Substitutions in a nanobody against a cellobiose-specific IIA protein

A phenylalanine beside a small alanine stands out on the helical face of this target, the cellobiose-specific IIA component of a phosphotransferase system from Mycoplasmatota.

Target sequence: MAKTWNFEEISFTIIAFAGEAKGHAMGAINAAKNGRFEEAENLIEEAEKSILTAEKTHMDIVSAEAGGEKITFPILFIHAEDQLLTTQTIILLAKEFIDVYKKIGK

Starting nanobody: EVQLVESGGGVVQPGRSLRLSCAASGFTFSSYIMHWVRQAPGKGLEWIGNIGREDNAYYNPSLKSLVTISRDDSTNTLYLQMNSLRAEDTAIYYCARFDSDEDPEIYWGKGTLVTVSS

All structures and binding effects here came from computation, not measurement. Each design made substitutions in the baseline, meaning the best nanobody so far. Residues are numbered sequentially along each chain, not by an antibody scheme.

The first design combined D55G in CDR2 with F98L in CDR3, starting from a binder with no reliable pose. Predicted affinity improved, making this the baseline. Leu98 rested on target Ala16 and Phe17, a nonpolar patch that plausibly suited it, while Gly55 made no lasting contact. Either substitution could have contributed.

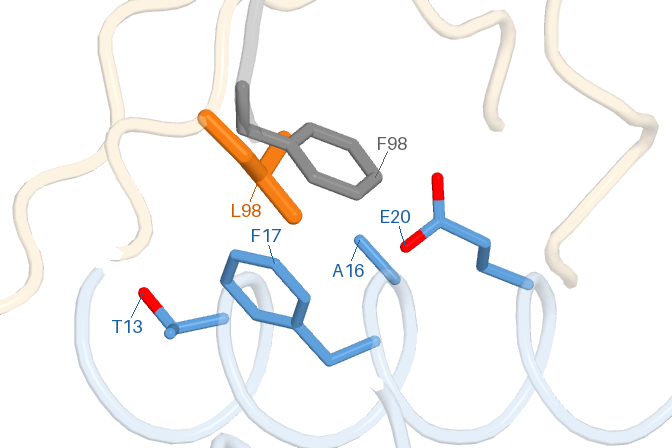
F98L is shown near target Thr13, Ala16, Phe17 and Glu20, with the old side chain gray, the new one orange and target residues blue. Only one of the repeated predictions is pictured each time, with dashes for its possible hydrogen bonds; the text goes by what most predictions agree on, which may be fewer bonds.

N50R and S100A replaced an asparagine hydrogen-bonded to target Glu20 and a serine lying against target Phe17. Modelled binding deteriorated sharply, and no dependable pose remained. Arginine may have been too long despite its complementary charge, although its effect was not isolated.

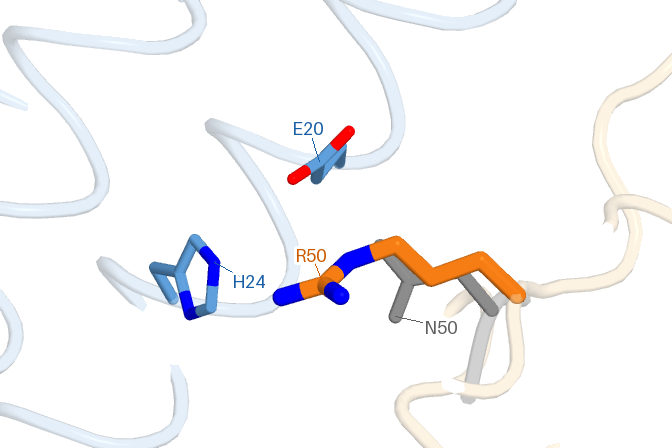
N50R is shown with target Glu20 and His24.

Y58H and L98W changed the tyrosine covering target Gly23, His24 and Leu43, and the leucine on target Ala16 and Phe17. Predicted binding moved steeply downward. The binder could not be placed reliably, perhaps because tryptophan was too bulky or histidine too polar.

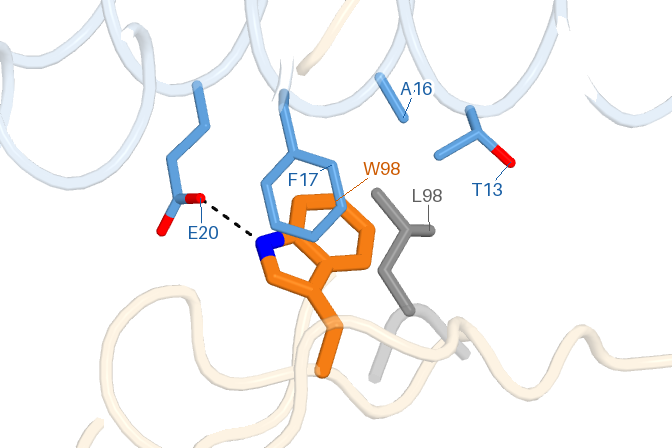
L98W is shown with target Thr13, Ala16, Phe17 and Glu20.

L98Y, D99N and S100A altered a CDR3 stretch along target Phe17, which Asp99 only grazed. The computed result was a large loss relative to the baseline. The pose became uncertain, possibly because tyrosine crowded the space leucine had filled.

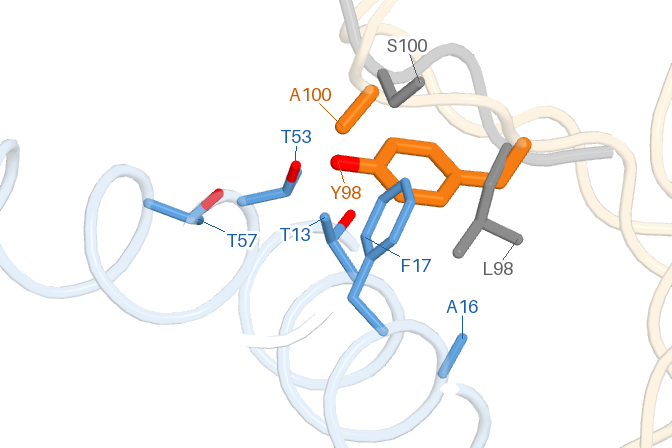
L98Y and S100A are laid onto the earlier pose, with target Thr13, Ala16, Phe17, Thr53 and Thr57.

E54Y alone replaced a CDR2 glutamate that had no stable target contact. The modelled hold became much looser, with no trustworthy pose. The contacts did not explain why.

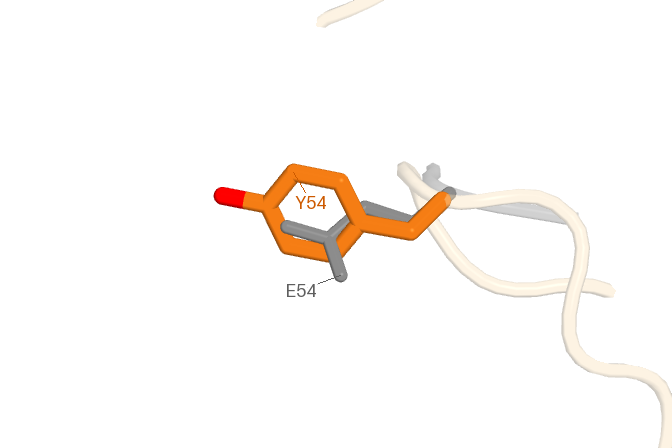
E54Y is shown, with no target residue near enough to draw.

Y58S and S100I replaced the ring over target Gly23, His24 and Leu43 and the serine beside target Phe17. In the predictions, this was a heavy loss for binding. No clear pose emerged, and either the missing ring or the added CDR3 bulk could have been responsible.

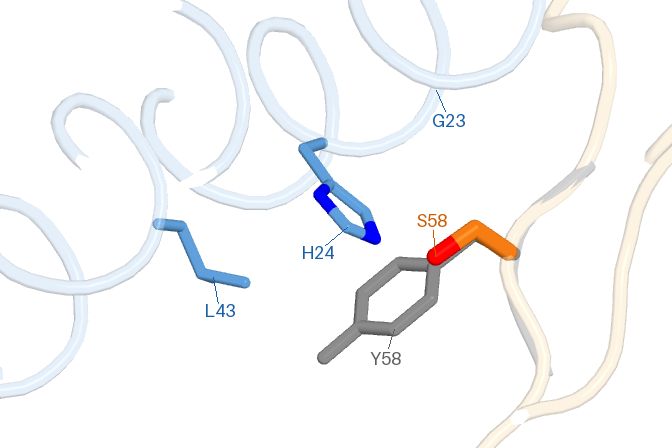
Y58S is laid onto the earlier pose, with target Gly23, His24 and Leu43.

I33A shortened a CDR1 residue that brushed target Glu20, while E105K reversed a CDR3 charge with no steady partner. Predicted affinity improved, and both joined the baseline. Neither new residue made a persistent contact. Less crowding or less repulsion from the acidic target might account for the gain.

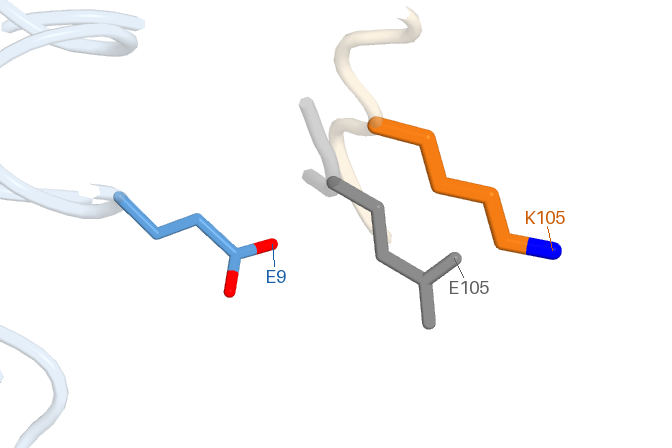
E105K is shown with target Glu9.

Y58K replaced the tyrosine, now lying over target Gly23, His24, Gly27 and Leu43. Computed binding deteriorated greatly, leaving no reliable pose. Glycines leave a flat stretch on a helix, which probably suited a broad ring better than a flexible, charged chain.

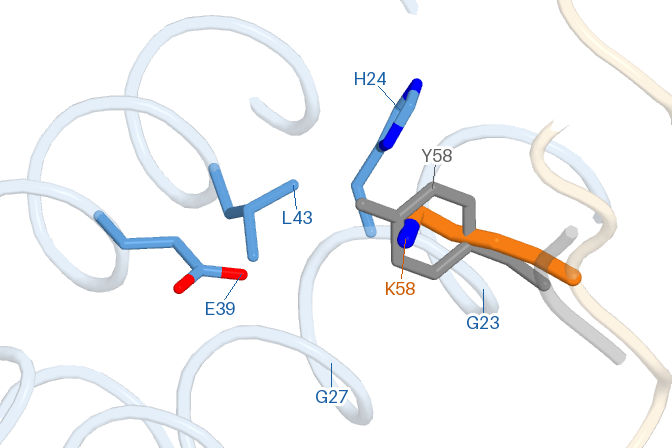
Y58K is shown with target Gly23, His24, Gly27, Glu39 and Leu43.

Y59S and L98V shrank a CDR2 tyrosine that skimmed target Gly23 and the leucine on target Ala16 and Phe17. Expected binding fell steeply, and the pose was unresolved. Valine may have lacked the reach, or Tyr59 may have supported its loop.

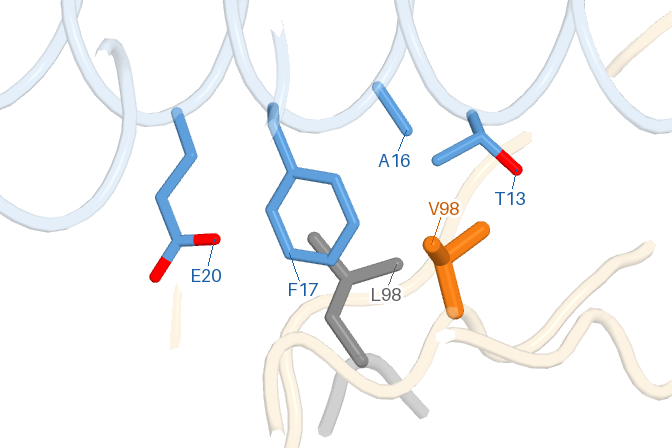
L98V is shown with target Thr13, Ala16, Phe17 and Glu20.

L98I exchanged that same leucine on target Ala16 and Phe17 for its isomer. The result was a large predicted loss against the baseline. Ile98 still touched both residues, so the contacts offered no explanation. Branching nearer the backbone may have fitted poorly.

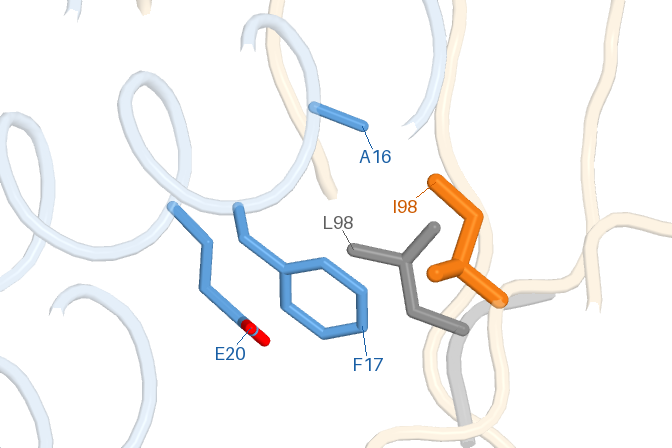
L98I is shown with target Ala16, Phe17 and Glu20.

Y58M put methionine in place of the ring on target Gly23, His24, Gly27 and Leu43. The computed hold was far looser, without a convincing pose. A nonpolar chain apparently could not stand in for tyrosine either.

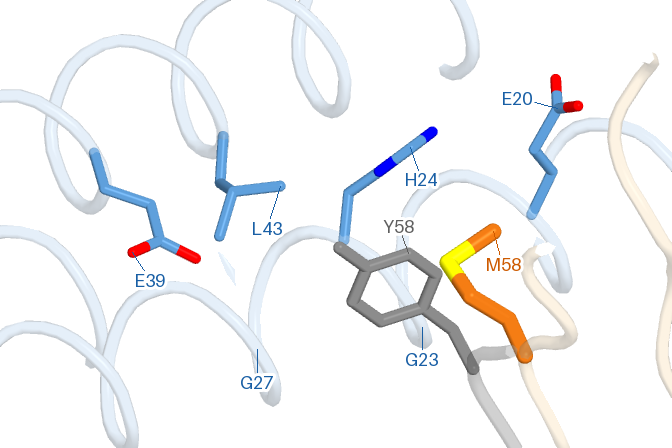
Y58M is shown with target Glu20, Gly23, His24, Gly27, Glu39 and Leu43.

N56Y and D99G changed a CDR2 asparagine with no regular contact and the aspartate grazing target Phe17. This amounted to a major loss for modelled binding. The pose was indeterminate, perhaps through extra bulk in CDR2 or extra flexibility in CDR3.

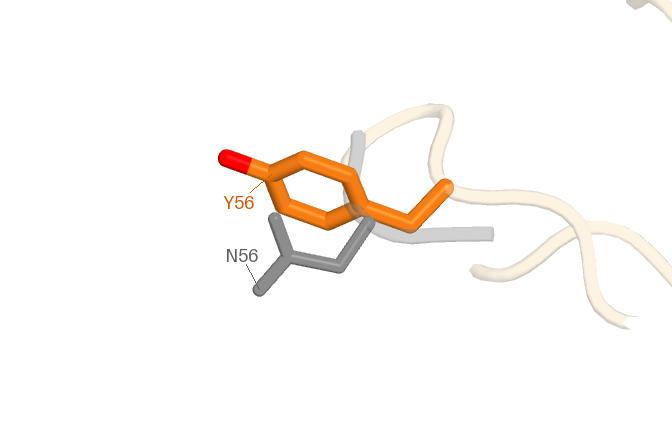
N56Y is shown, with no target residue near enough to draw.

Y59Q and D99W replaced residues lightly touching target Gly23 and Phe17, respectively. Predicted affinity was severely compromised. Gln59 had no steady partner, while Trp99 reached target Thr13, Phe17 and Thr53. However, binder Ser100 lost target Phe17 and binder Pro104 lost target Thr53, suggesting that the new ring displaced its neighbors.

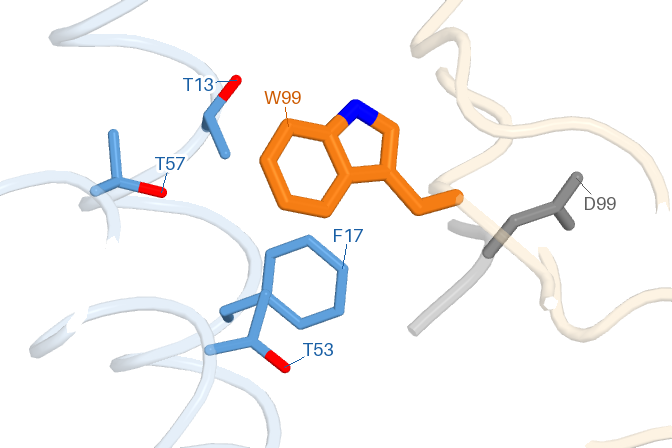
D99W is shown with target Thr13, Phe17, Thr53 and Thr57.

I106V trimmed a CDR3 residue resting on target Phe12. Modelled binding improved, giving a new baseline. Val106 met target Phe12, Thr13 and Phe17, and binder Leu45 gained contact with target Ser11. The smaller side chain may have let the surfaces settle closer in this pose.

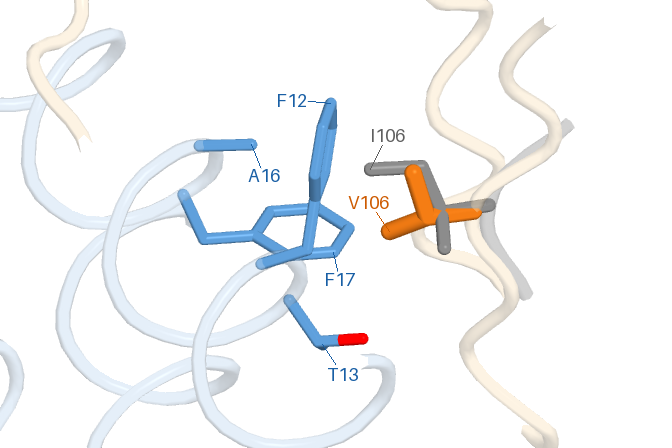
I106V is shown with target Phe12, Thr13, Ala16 and Phe17.

E54Y, D103P and V106I replaced two acidic residues without stable contacts and the valine on target Phe12, Thr13 and Phe17. Predicted binding moved upward, and all three were carried forward.

The pose shifted. Tyr54 lay against target Glu39 and Leu43 and hydrogen-bonded to target Asn42, Pro103 had no steady contact, and Ile106 kept only target Phe12. Binder Arg53 gained a salt bridge to target Glu46, while binder Ala33 and Trp47 met target Glu20 and Phe12, respectively. Binder Leu45 left target Ser11, Ile15 and Leu76. Since E54Y alone had fared badly and valine had earlier beaten isoleucine, these preferences probably depended on the surrounding sequence and pose.

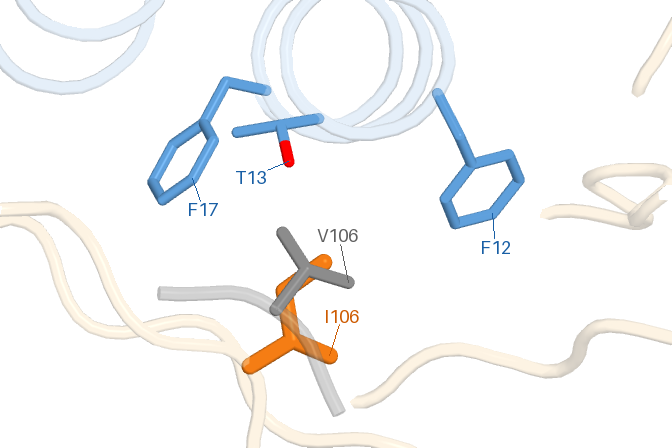
V106I is shown with target Phe12, Thr13 and Phe17.

N50R, R53K and Y58N came next. Asn50 had skimmed target Gly19, Glu20 and Gly23, Arg53 had paired with target Glu46, and Tyr58 had covered target Lys22, Gly23 and Met26. The computed result was far below the baseline, with no credible pose. This fitted a need for tyrosine at 58, though any of the three could have hurt.

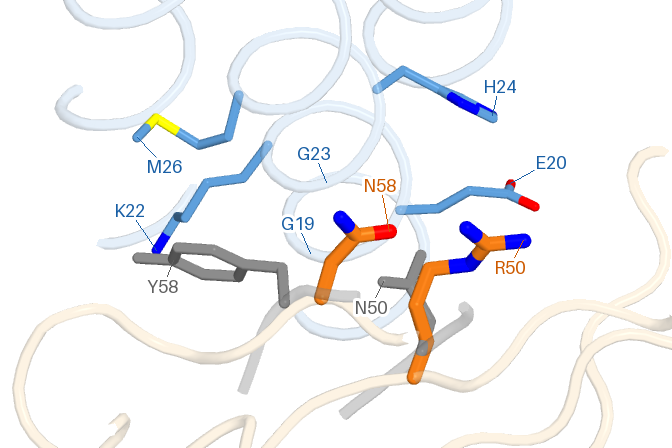
Y58N and N50R are shown with target Gly19, Glu20, Lys22, Gly23, His24 and Met26.

R53S and N56P replaced the arginine paired with target Glu46 and an asparagine that now touched target Gly27 and hydrogen-bonded to the backbone of target Gly23. The predicted hold was much looser. Ser53 had no lasting partner, and Pro56 merely brushed target Asn30. Hydrogen bonds from binder His35 to target Glu20 and binder Tyr54 to target Asn42 also vanished, suggesting that these polar contacts supported one another.

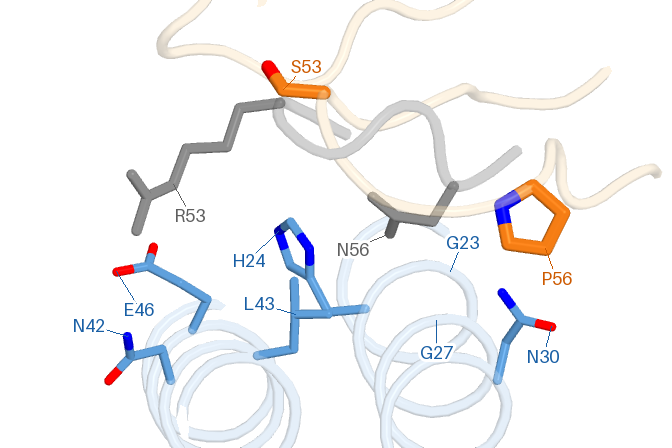
N56P and R53S are shown with target Gly23, His24, Gly27, Asn30, Asn42, Leu43 and Glu46.

L98F returned phenylalanine to where leucine touched target Ala16, Phe17 and Glu20. This was a loss for predicted binding. Phe98 kept the first two contacts but not the third. Binder Asn56 traded target Gly27 for a hydrogen bond to target His24, binder Tyr58 traded target Met26 for Gly19, and binder Ile106 lost target Phe12. The larger ring probably nudged the whole interface.

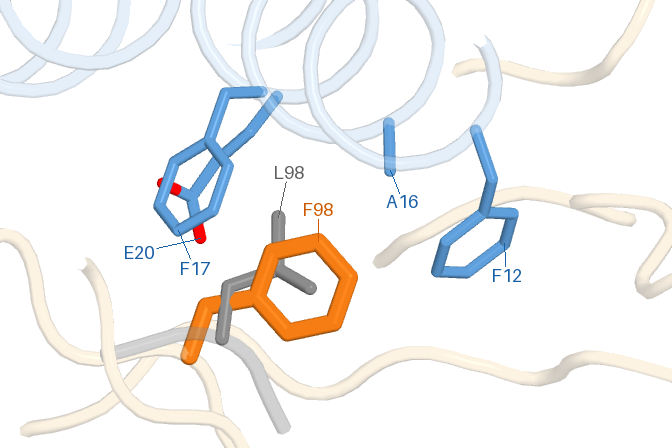
L98F is shown with target Phe12, Ala16, Phe17 and Glu20.

The best design overall carried I33A, E54Y, D55G, F98L, D103P and E105K. It ranked far above the start, with a confidently predicted interface.

Final nanobody: EVQLVESGGGVVQPGRSLRLSCAASGFTFSSYAMHWVRQAPGKGLEWIGNIGRYGNAYYNPSLKSLVTISRDDSTNTLYLQMNSLRAEDTAIYYCARLDSDEPPKIYWGKGTLVTVSS

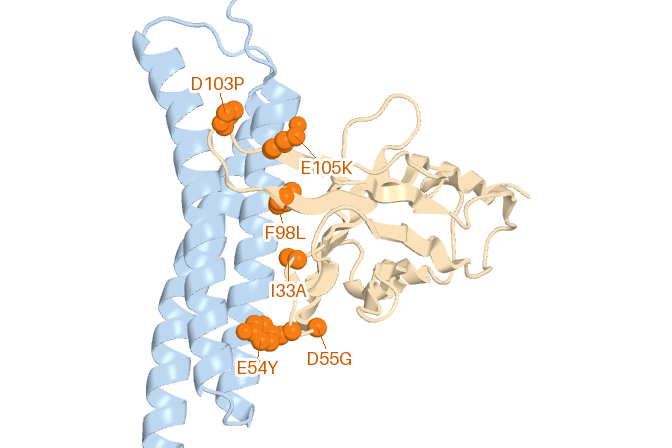
The final complex is shown with the target pale blue, the binder pale orange and side chains that differ from the start as orange spheres.

The predictions favored nonpolar cover for the target's two phenylalanines. Binder Val37, Leu45, Trp47, Ile106 and Trp108 surrounded target Phe12, while binder Leu98 and Pro104 lay on target Phe17. Leucine outperformed every alternative tried at 98, and tyrosine was preferred at 58, over target Gly23.

Around this core, the models favored matched polar groups: binder His35 with target Glu20, Arg53 with target Glu46, Asn56 with the backbone of target Gly23, Ser100 with target Thr53 and, in the final pose, Tyr54 with target Asn42. They disfavored aromatic or beta-branched residues at binder position 98 and replacement of Tyr58. Designs with arginine at 50, or with Tyr59, Asp99 or Ser100 replaced, also fared poorly, though those substitutions were only tested alongside others.